Interviewer: The starting design is a 63-residue minibinder: MSIFDRAERLFASSSNPLFRRLLRRFRRIRRNGGSREDIQQLQFLYILALAYEAAQRRRRRRR

Its target is a peptidase S24/S26A/S26B/S26C domain-containing protein from Burkholderiales: MVFKHMEAVPMLNKYEGLNLPIVQACQNAANSVPVIDLKFAAKQFSNYQQADTFDHVVLPAHLHASEGYFVARVEGDSMNKRIPPGAWCLFHFNPQGTRNGKIVVVQHRRISDPELGGQYTIKRYKSEKHFGENGVVNSVIVLKPESTNDKHEAIVLSAEDADEMLVVAEFLTVI

In silico complex, binder last:
Amino acid sequence: MVFKHMEAVPMLNKYEGLNLPIVQACQNAANSVPVIDLKFAAKQFSNYQQADTFDHVVLPAHLHASEGYFVARVEGDSMNKRIPPGAWCLFHFNPQGTRNGKIVVVQHRRISDPELGGQYTIKRYKSEKHFGENGVVNSVIVLKPESTNDKHEAIVLSAEDADEMLVVAEFLTVI
Amino acid sequence: MSIFDRAERLFASSSNPLFRRLLRRFRRIRRNGGSREDIQQLQFLYILALAYEAAQRRRRRRR
Repeated sequence: MVFKHMEAVPMLNKYEGLNLPIVQACQNAANSVPVIDLKFAAKQFSNYQQADTFDHVVLPAHLHASEGYFVARVEGDSMNKRIPPGAWCLFHFNPQGTRNGKIVVVQHRRISDPELGGQYTIKRYKSEKHFGENGVVNSVIVLKPESTNDKHEAIVLSAEDADEMLVVAEFLTVI
Repeated sequence: MSIFDRAERLFASSSNPLFRRLLRRFRRIRRNGGSREDIQQLQFLYILALAYEAAQRRRRRRR
């Protein structure tokens, strides 16, 4: 008679709610992208020493892996009209093209979002124009929440603040 | 080697324009000092950059 020891497996808790195959990077599975659980990344930063340390997830057949795609969990409710809290989402790292109207992951040294671990914020990116004296058009960036929770406020960045902003990724879809 | 030395090496070793932007921001924080939040944000960006490199390598191999 053999009794197997029940082991706590931290990786199962790490990907709670992600109902897709998890594979190791070395398996080179087709249609797979890196997956990051941001809840644990800051605590285990020293464990991320090279690219081969990231698990991958195999995307559903209707989605196609592409350069710069990754999956991460969104914990907060600042975008809950589009992104359910706790949802796993597909992102495009270092996006190209226009950002206006897109949902973006933004890093800025003066922006902190406690709901997302204080590392970044996720908002709808809007470029708005304001007319100043003598008809000069001034552009500002407005990072808008899309939430049923009234506590979330838009973040307005002046042109000078926008120079310190980094759009890290674009949200593509919930998976 | 410190975590920050590893991050600087990663950002500097790539021809990717995003990594050059990250390297400039990283060096500014190191030079001027950063809050705990600044350091955590840099650590987060480093993790994402590693994930991007993993995706880049696999796409190139599949060509």

How does the binder sit on it?

Designer: The binder has three helices, but the predictions cannot place it on the target with confidence. Every structure and outcome here is computed, and none comes from a binding measurement. Each design is made from, and compared with, the best so far, which we call the incumbent.

Interviewer: What happens with Leu18Lys in the binder's helix 2 and Tyr52Lys in helix 3?

Designer: The design ranks worse. Two largely hydrophobic side chains become charged in an already arginine-rich binder, but with no reliable pose before or after, contacts cannot explain the result.

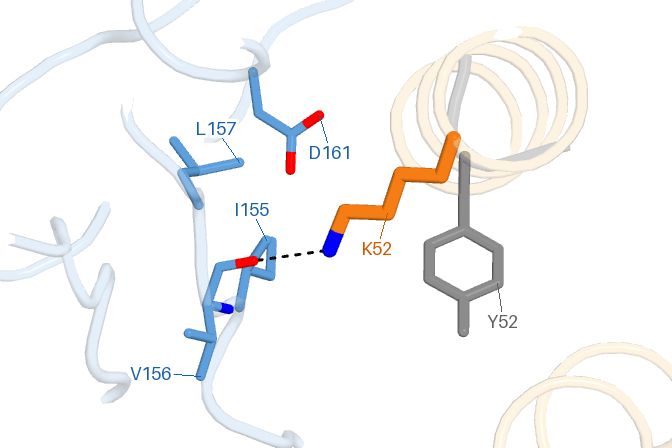
Tyr52Lys near target Ile155, Val156 and Asp161, with the old binder laid onto the new pose, the old side chain gray, the new one orange and target residues blue. The close-ups each come from a single predicted structure, whose polar contacts are dashed; the discussion ignores those that don't recur across predictions.

Interviewer: And Ala54Ser, in helix 3?

Designer: It ranks about the same, so the starting design stays. Serine adds only a hydroxyl, and the binder's placement remains uncertain.

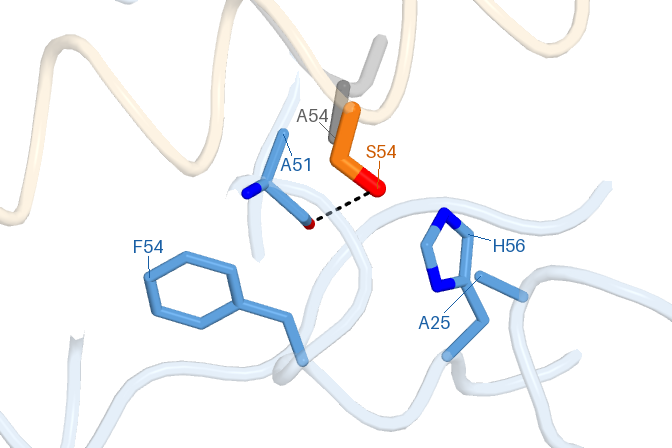
Ala54Ser with target Ala25, Ala51, Phe54 and His56.

Interviewer: What about Arg28Leu in helix 2 with Leu50Lys in helix 3?

Designer: That pair is expected to reduce affinity. Net charge is unchanged, so the location of charged and hydrophobic groups may matter, though there is no dependable pose to show how.

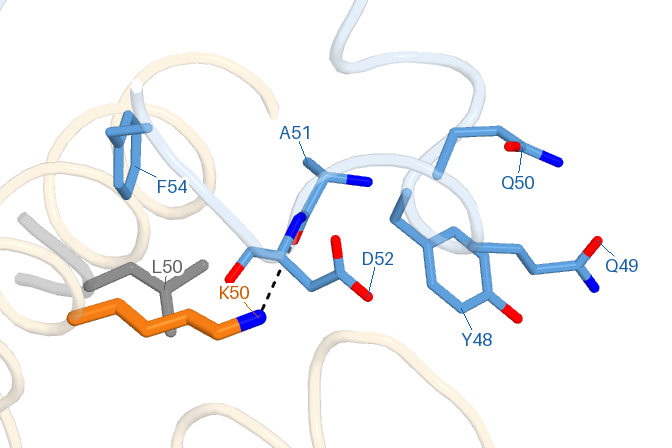
Leu50Lys with target Tyr48, Gln49, Gln50 and Phe54.

Interviewer: How do Ala54Phe, Arg58Gln and Arg61Asn fare?

Designer: Together they rank worse. The far end of helix 3 gains an aromatic ring and loses two positive charges. The pose is still unresolved, and the three effects cannot be separated.

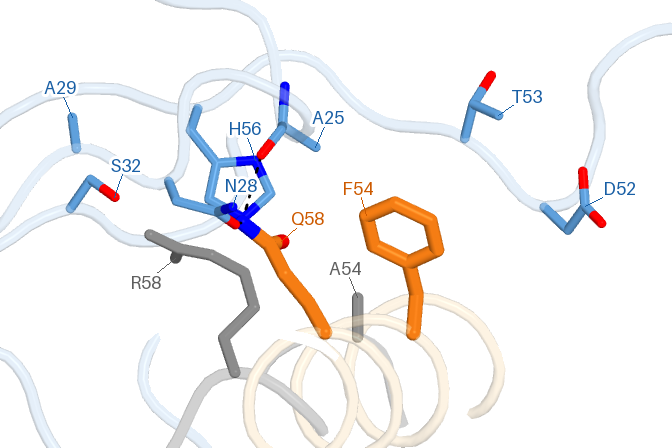
Arg58Gln and Ala54Phe with target Ala25, Asn28, Asp52 and His56.

Interviewer: What does Phe44Lys do?

Designer: It is expected to reduce affinity. No contacts can be trusted, but this single mutation suggests that this spot on helix 3 prefers a hydrophobic ring to a flexible, charged chain.

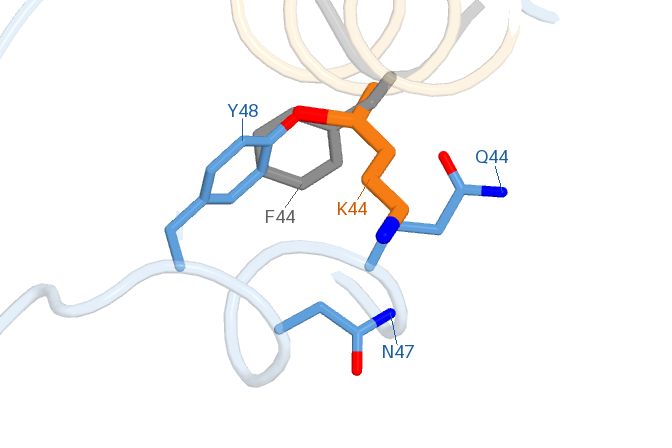
Phe44Lys near target Gln44, Asn47 and Tyr48, with the old binder laid onto the new pose.

Interviewer: And Gln41Met with Leu48Ile, both in helix 3?

Designer: The ranking is essentially unchanged, and neither is kept. An amide becomes a thioether and a leucine becomes its isomer, without settling the binder's position.

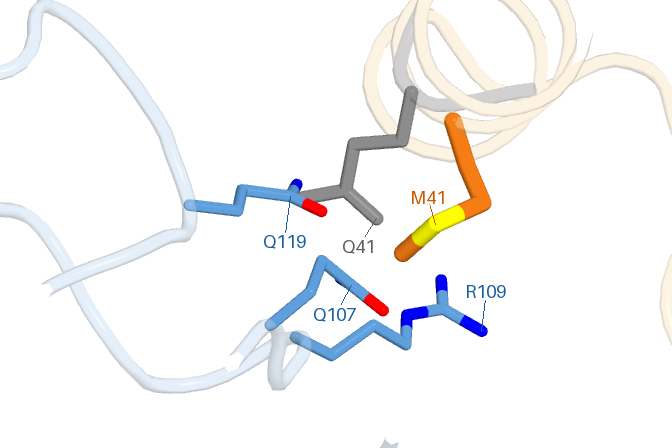
Gln41Met near target Gln107, Arg109 and Gln119, with the old binder laid onto the new pose.

Interviewer: What comes of Leu50Val?

Designer: It ranks worse, again without a reliable pose. Valine is shorter than leucine and less suited to a helix. Since the design with lysine here also fell behind, I would infer that both reach and hydrophobicity may count.

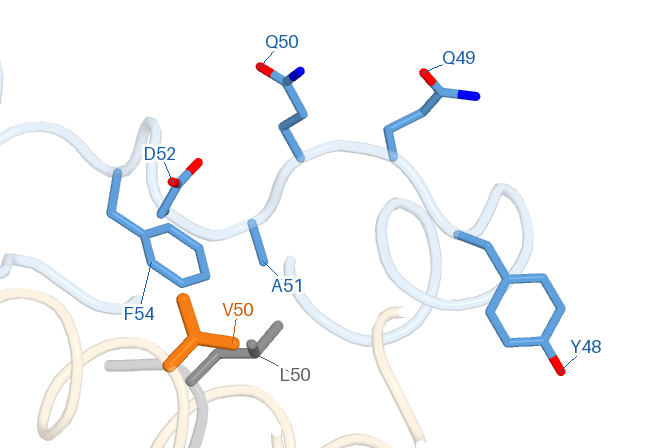
Leu50Val with target Tyr48, Gln49, Ala51 and Phe54.

Interviewer: How about Gln43Val and Leu45Glu?

Designer: They are expected to reduce affinity. Helix 3 takes on a beta-branched residue and trades a hydrophobic one for an acid. Either could be costly, but the placement is too uncertain to say.

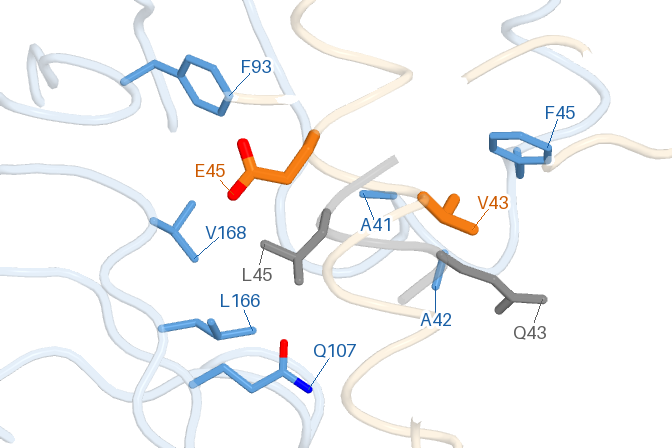
Leu45Glu and Gln43Val with target Ala42, Phe45, Leu166 and Val168.

Interviewer: Where do Arg6His in helix 1 and Gln56Asn in helix 3 leave things?

Designer: About level with the incumbent, which stays. Both side chains get shorter while remaining polar, and the binder still has no settled position.

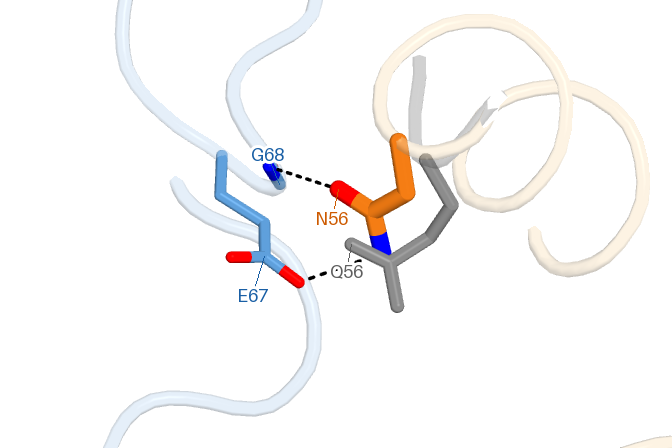
Gln56Asn with target Glu67 and Gly68.

Interviewer: And Ile47Phe with Arg58Ala?

Designer: This design ranks worse. It adds bulk midway along helix 3 and removes a long, charged side chain further on. No trustworthy contacts show which matters.

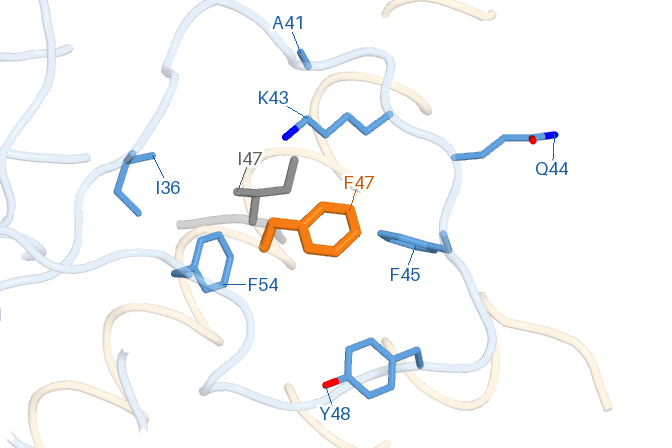
Ile47Phe with target Ile36, Ala41, Phe45 and Phe54.

Interviewer: What about Leu22Arg and Arg28Tyr in helix 2, with Ala51Lys in helix 3?

Designer: The combination is expected to reduce affinity. Two nonpolar residues become long and positively charged, which would be costly if they were buried, but the pose is too doubtful to confirm that.

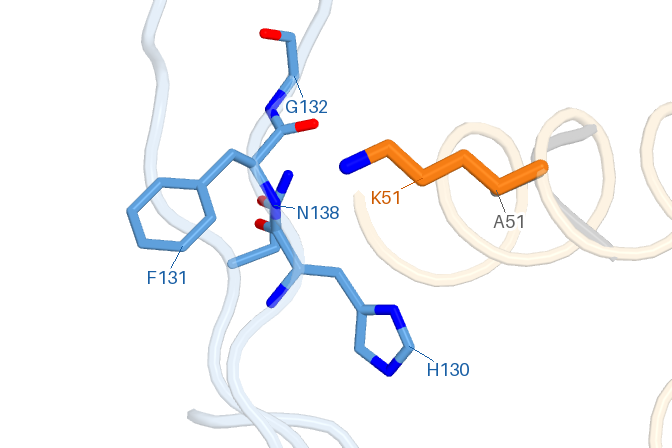
Ala51Lys near target His130, Phe131 and Asn138, with the old binder laid onto the new pose.

Interviewer: What does Ile47Thr do?

Designer: It ranks better and becomes the incumbent. The binder now has a credible pose, in which its Thr47 hydrogen-bonds to the backbone of target Ala41 and rests against target Ala41 and Phe54. Threonine keeps isoleucine's branched shape but is smaller and carries a hydroxyl. My inference is that this site suits a compact residue able to satisfy a backbone polar group, which neither isoleucine nor phenylalanine can do.

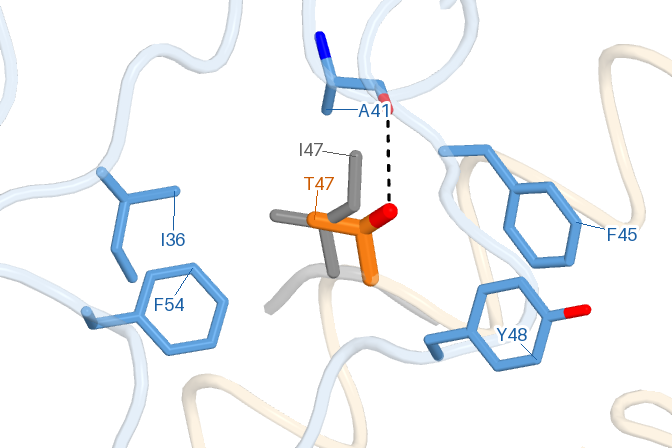
Ile47Thr with target Ile36, Ala41, Phe45 and Phe54.

Interviewer: How do Leu18Pro and Arg21Ile in helix 2 fare with Ala55Trp in helix 3?

Designer: The design ranks far better, and all three are carried forward. Before, binder Leu18 and Arg21 both lay against target Leu166, and Arg21 hydrogen-bonded to the backbone of target Asp163. Now Pro18 meets target Pro95, and Ile21 meets target Pro95 and Gln96. On helix 3, Ala55 touched target Pro34 and Gly68, whereas the broad tryptophan ring covers target Ser66 and Glu67.

Other contacts shift too. Binder Arg6, Pro17 and Leu22 pick up target Phe45, Gln96 and Phe93, respectively. Binder Arg25 loses its hydrogen bond to target Gln107, and binder Leu48 leaves target Val168. Helix 2 seems to resettle with nonpolar side chains against the target's Pro95 loop, though no single mutation can take the credit.

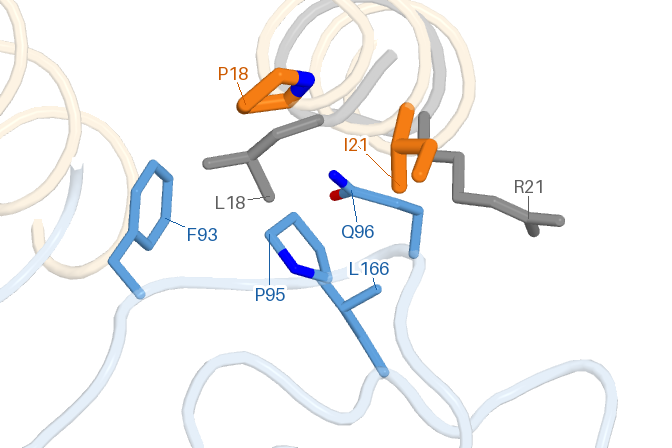
Arg21Ile and Leu18Pro with target Phe93, Pro95, Gln96 and Leu166, with the old binder laid onto the new pose.

Interviewer: And Gly34Ala, in a loop, with Gln43Gly?

Designer: That ranks far worse. Binder position 34 has no lasting contact with the target in either form. Gln43 lay against target Ala42 and Phe45, while glycine only grazes target Ala41 and Phe45. Binder Arg6, Pro17 and Ile21 each lose a contact, although Ile39, Phe44 and Leu48 each gain one. Glycine may both remove packing and loosen helix 3, but the loop mutation could also strain the fold.

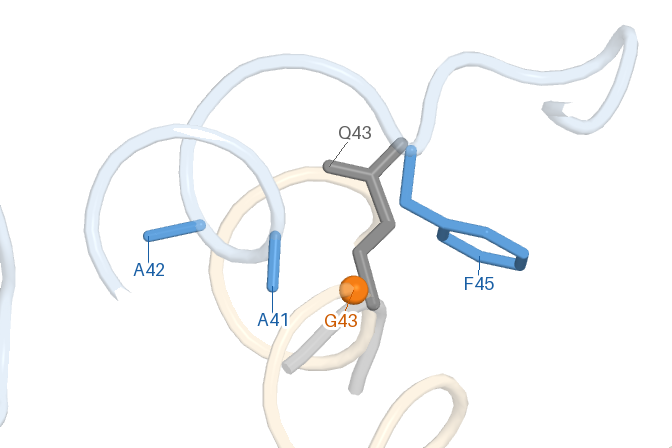
Gln43Gly with target Ala41, Ala42 and Phe45.

Interviewer: What comes of Ala51Phe and Arg62Tyr?

Designer: They are expected to reduce affinity sharply, and the pose becomes unreliable. In the incumbent, binder Ala51 fits against target Pro34, Ile36 and Phe54, and Arg62, near the helix end, touches target Asn28. Position 51 probably has little spare room. That would fit the earlier lysine design too, although neither replacement was made alone.

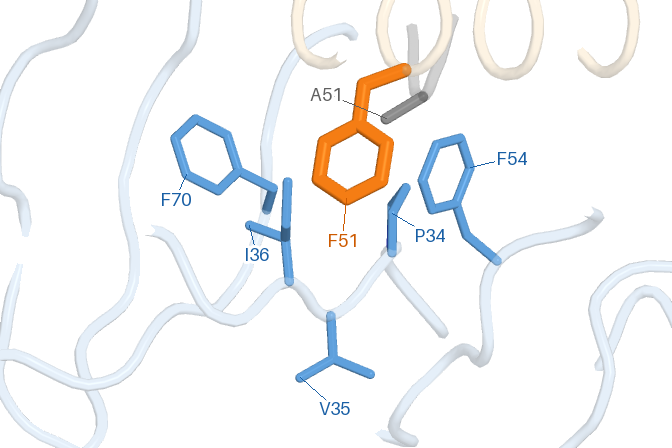
Ala51Phe with target Pro34, Ile36, Phe54 and Phe70.

Interviewer: How about Gln41Glu, Gln43Leu and Arg62Glu?

Designer: This one also ranks far worse, with no dependable placement. In the incumbent, binder Gln41 lies against target Gln107 and hydrogen-bonds to the backbone of target His108. Glutamate cannot donate a hydrogen bond as an amide can, which may matter there. The contacts of binder Gln43 with target Ala42 and Phe45, and of Arg62 with target Asn28, are also at stake, so the cause remains open.

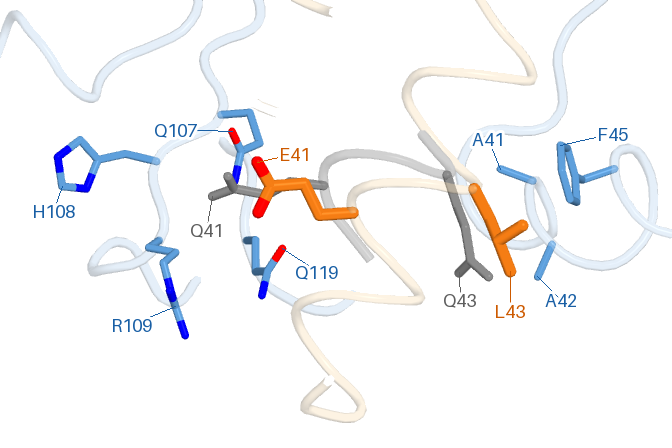
Gln41Glu and Gln43Leu with target Ala42, Phe45, Gln107 and His108.

Interviewer: And Leu48Ile with Arg62Gln?

Designer: The pair is expected to enhance affinity, and this design becomes the incumbent. Binder Leu48 touched target Ile36, Phe70 and Phe93, and isoleucine keeps the two aromatic partners. Gln62 stays against target Asn28 and adds a hydrogen bond to the backbone of target Ala29, while binder Arg58 gives up its bonds to those two residues.

Elsewhere, binder Gln41 gains a backbone hydrogen bond with target Gln107, Trp55 bonds to the backbone of target Ser32, and Ala54 meets target Phe54. Helix 3 may be seating more snugly along its length. Leu48Ile made no clear difference earlier, but with another partner and in another background, so neither mutation is isolated.

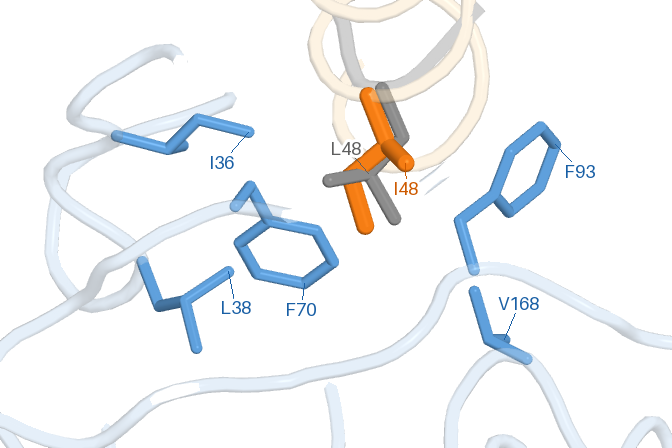
Leu48Ile with target Ile36, Phe70, Phe93 and Val168.

Interviewer: What does Ile29Tyr in helix 2 do?

Designer: It ranks far worse. Neither residue touches the target consistently, so the contacts do not explain this. Perhaps the larger ring disturbs how the binder's own helices fit together.

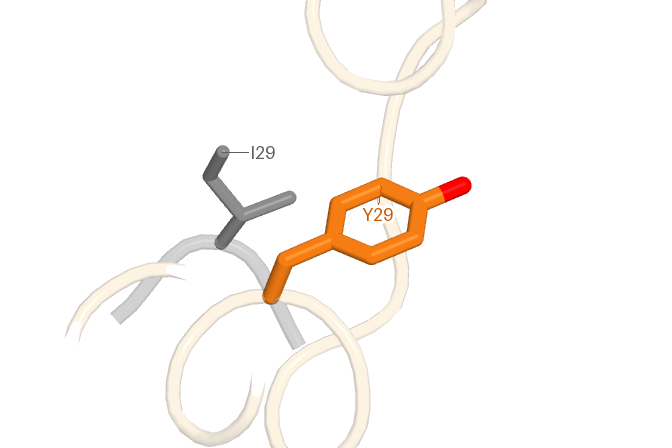
Ile29Tyr, with no target residue close enough to be drawn.

Interviewer: What about Glu53Ala, Arg58Ala and Gln62Arg?

Designer: The design ranks worse. Binder Glu53 touched target Ala51, and alanine loses that contact. Arg58 hydrogen-bonded to the backbones of target Gln24, Ala25 and Gln27 and lay against target His56, whereas alanine just brushes target Asn28. Restoring Arg62 keeps the Asn28 contact but drops the bond to target Ala29. The bonds from binder Gln41 to target Gln107 and from binder Arg61 to target Ala25 go as well. This target loop seems to favor long hydrogen-bond donors, consistent with both earlier designs that replaced Arg58, although each carried other mutations.

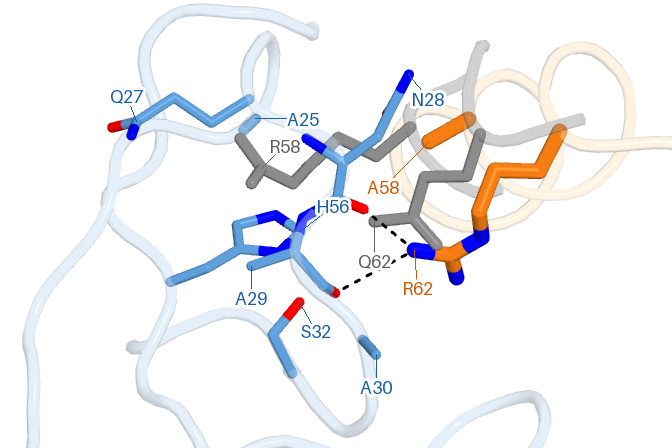
Arg58Ala and Gln62Arg with target Ala25, Gln27, Asn28, Ala29 and His56.

Interviewer: Which design is best overall?

Designer: The one carrying Leu18Pro, Arg21Ile, Ile47Thr, Leu48Ile, Ala55Trp and Arg62Gln. It ranks far better than the start, and its interface is predicted with confidence. Its sequence is: MSIFDRAERLFASSSNPPFRILLRRFRRIRRNGGSREDIQQLQFLYTIALAYEAWQRRRRRQR

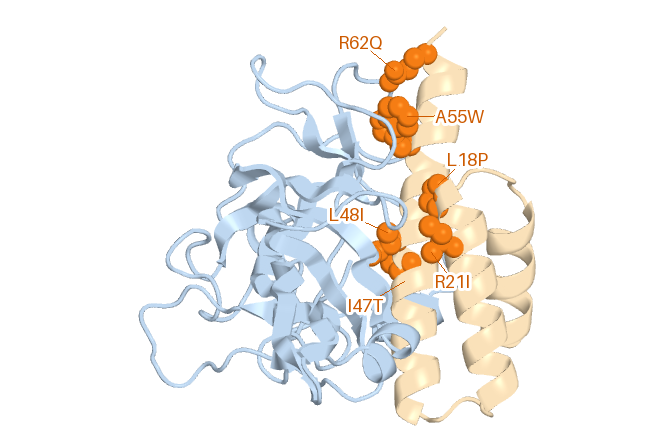
The whole final complex, with the target pale blue, the binder pale orange and the side chains that differ from the start as orange spheres.

Interviewer: So what does this target want from a binder?

Designer: The predictions favor a long helix with a hydrophobic middle. Binder Phe44 sits among target Leu38, Val105, Tyr120 and Val168. Leu45 meets target Leu166 and Val168, Ile48 meets target Phe70 and Phe93, and Leu50 reaches target Phe54. Within that face, they favor a small residue at 51 and a compact hydrogen-bonding one at 47, where threonine is the only gain traced to a single mutation.

Around that middle, they favor side chains that can bond to the target's backbone, as binder Gln41, Trp55, Arg58, Arg61 and Gln62 do. Binder Asp38 adds a salt bridge with target Arg109, and the nonpolar Pro18, Ile21 and Leu22 of helix 2 cover target Phe93, Pro95 and Gln96.

They disfavor lysine at 44, valine at 50 and tyrosine at 29, even though 29 lies off the interface. With less certainty, because those mutations came in groups, they also argue against charge at 45 or 50, bulk at 51, glycine at 43, acids at 41 and 62, and shortening Arg58.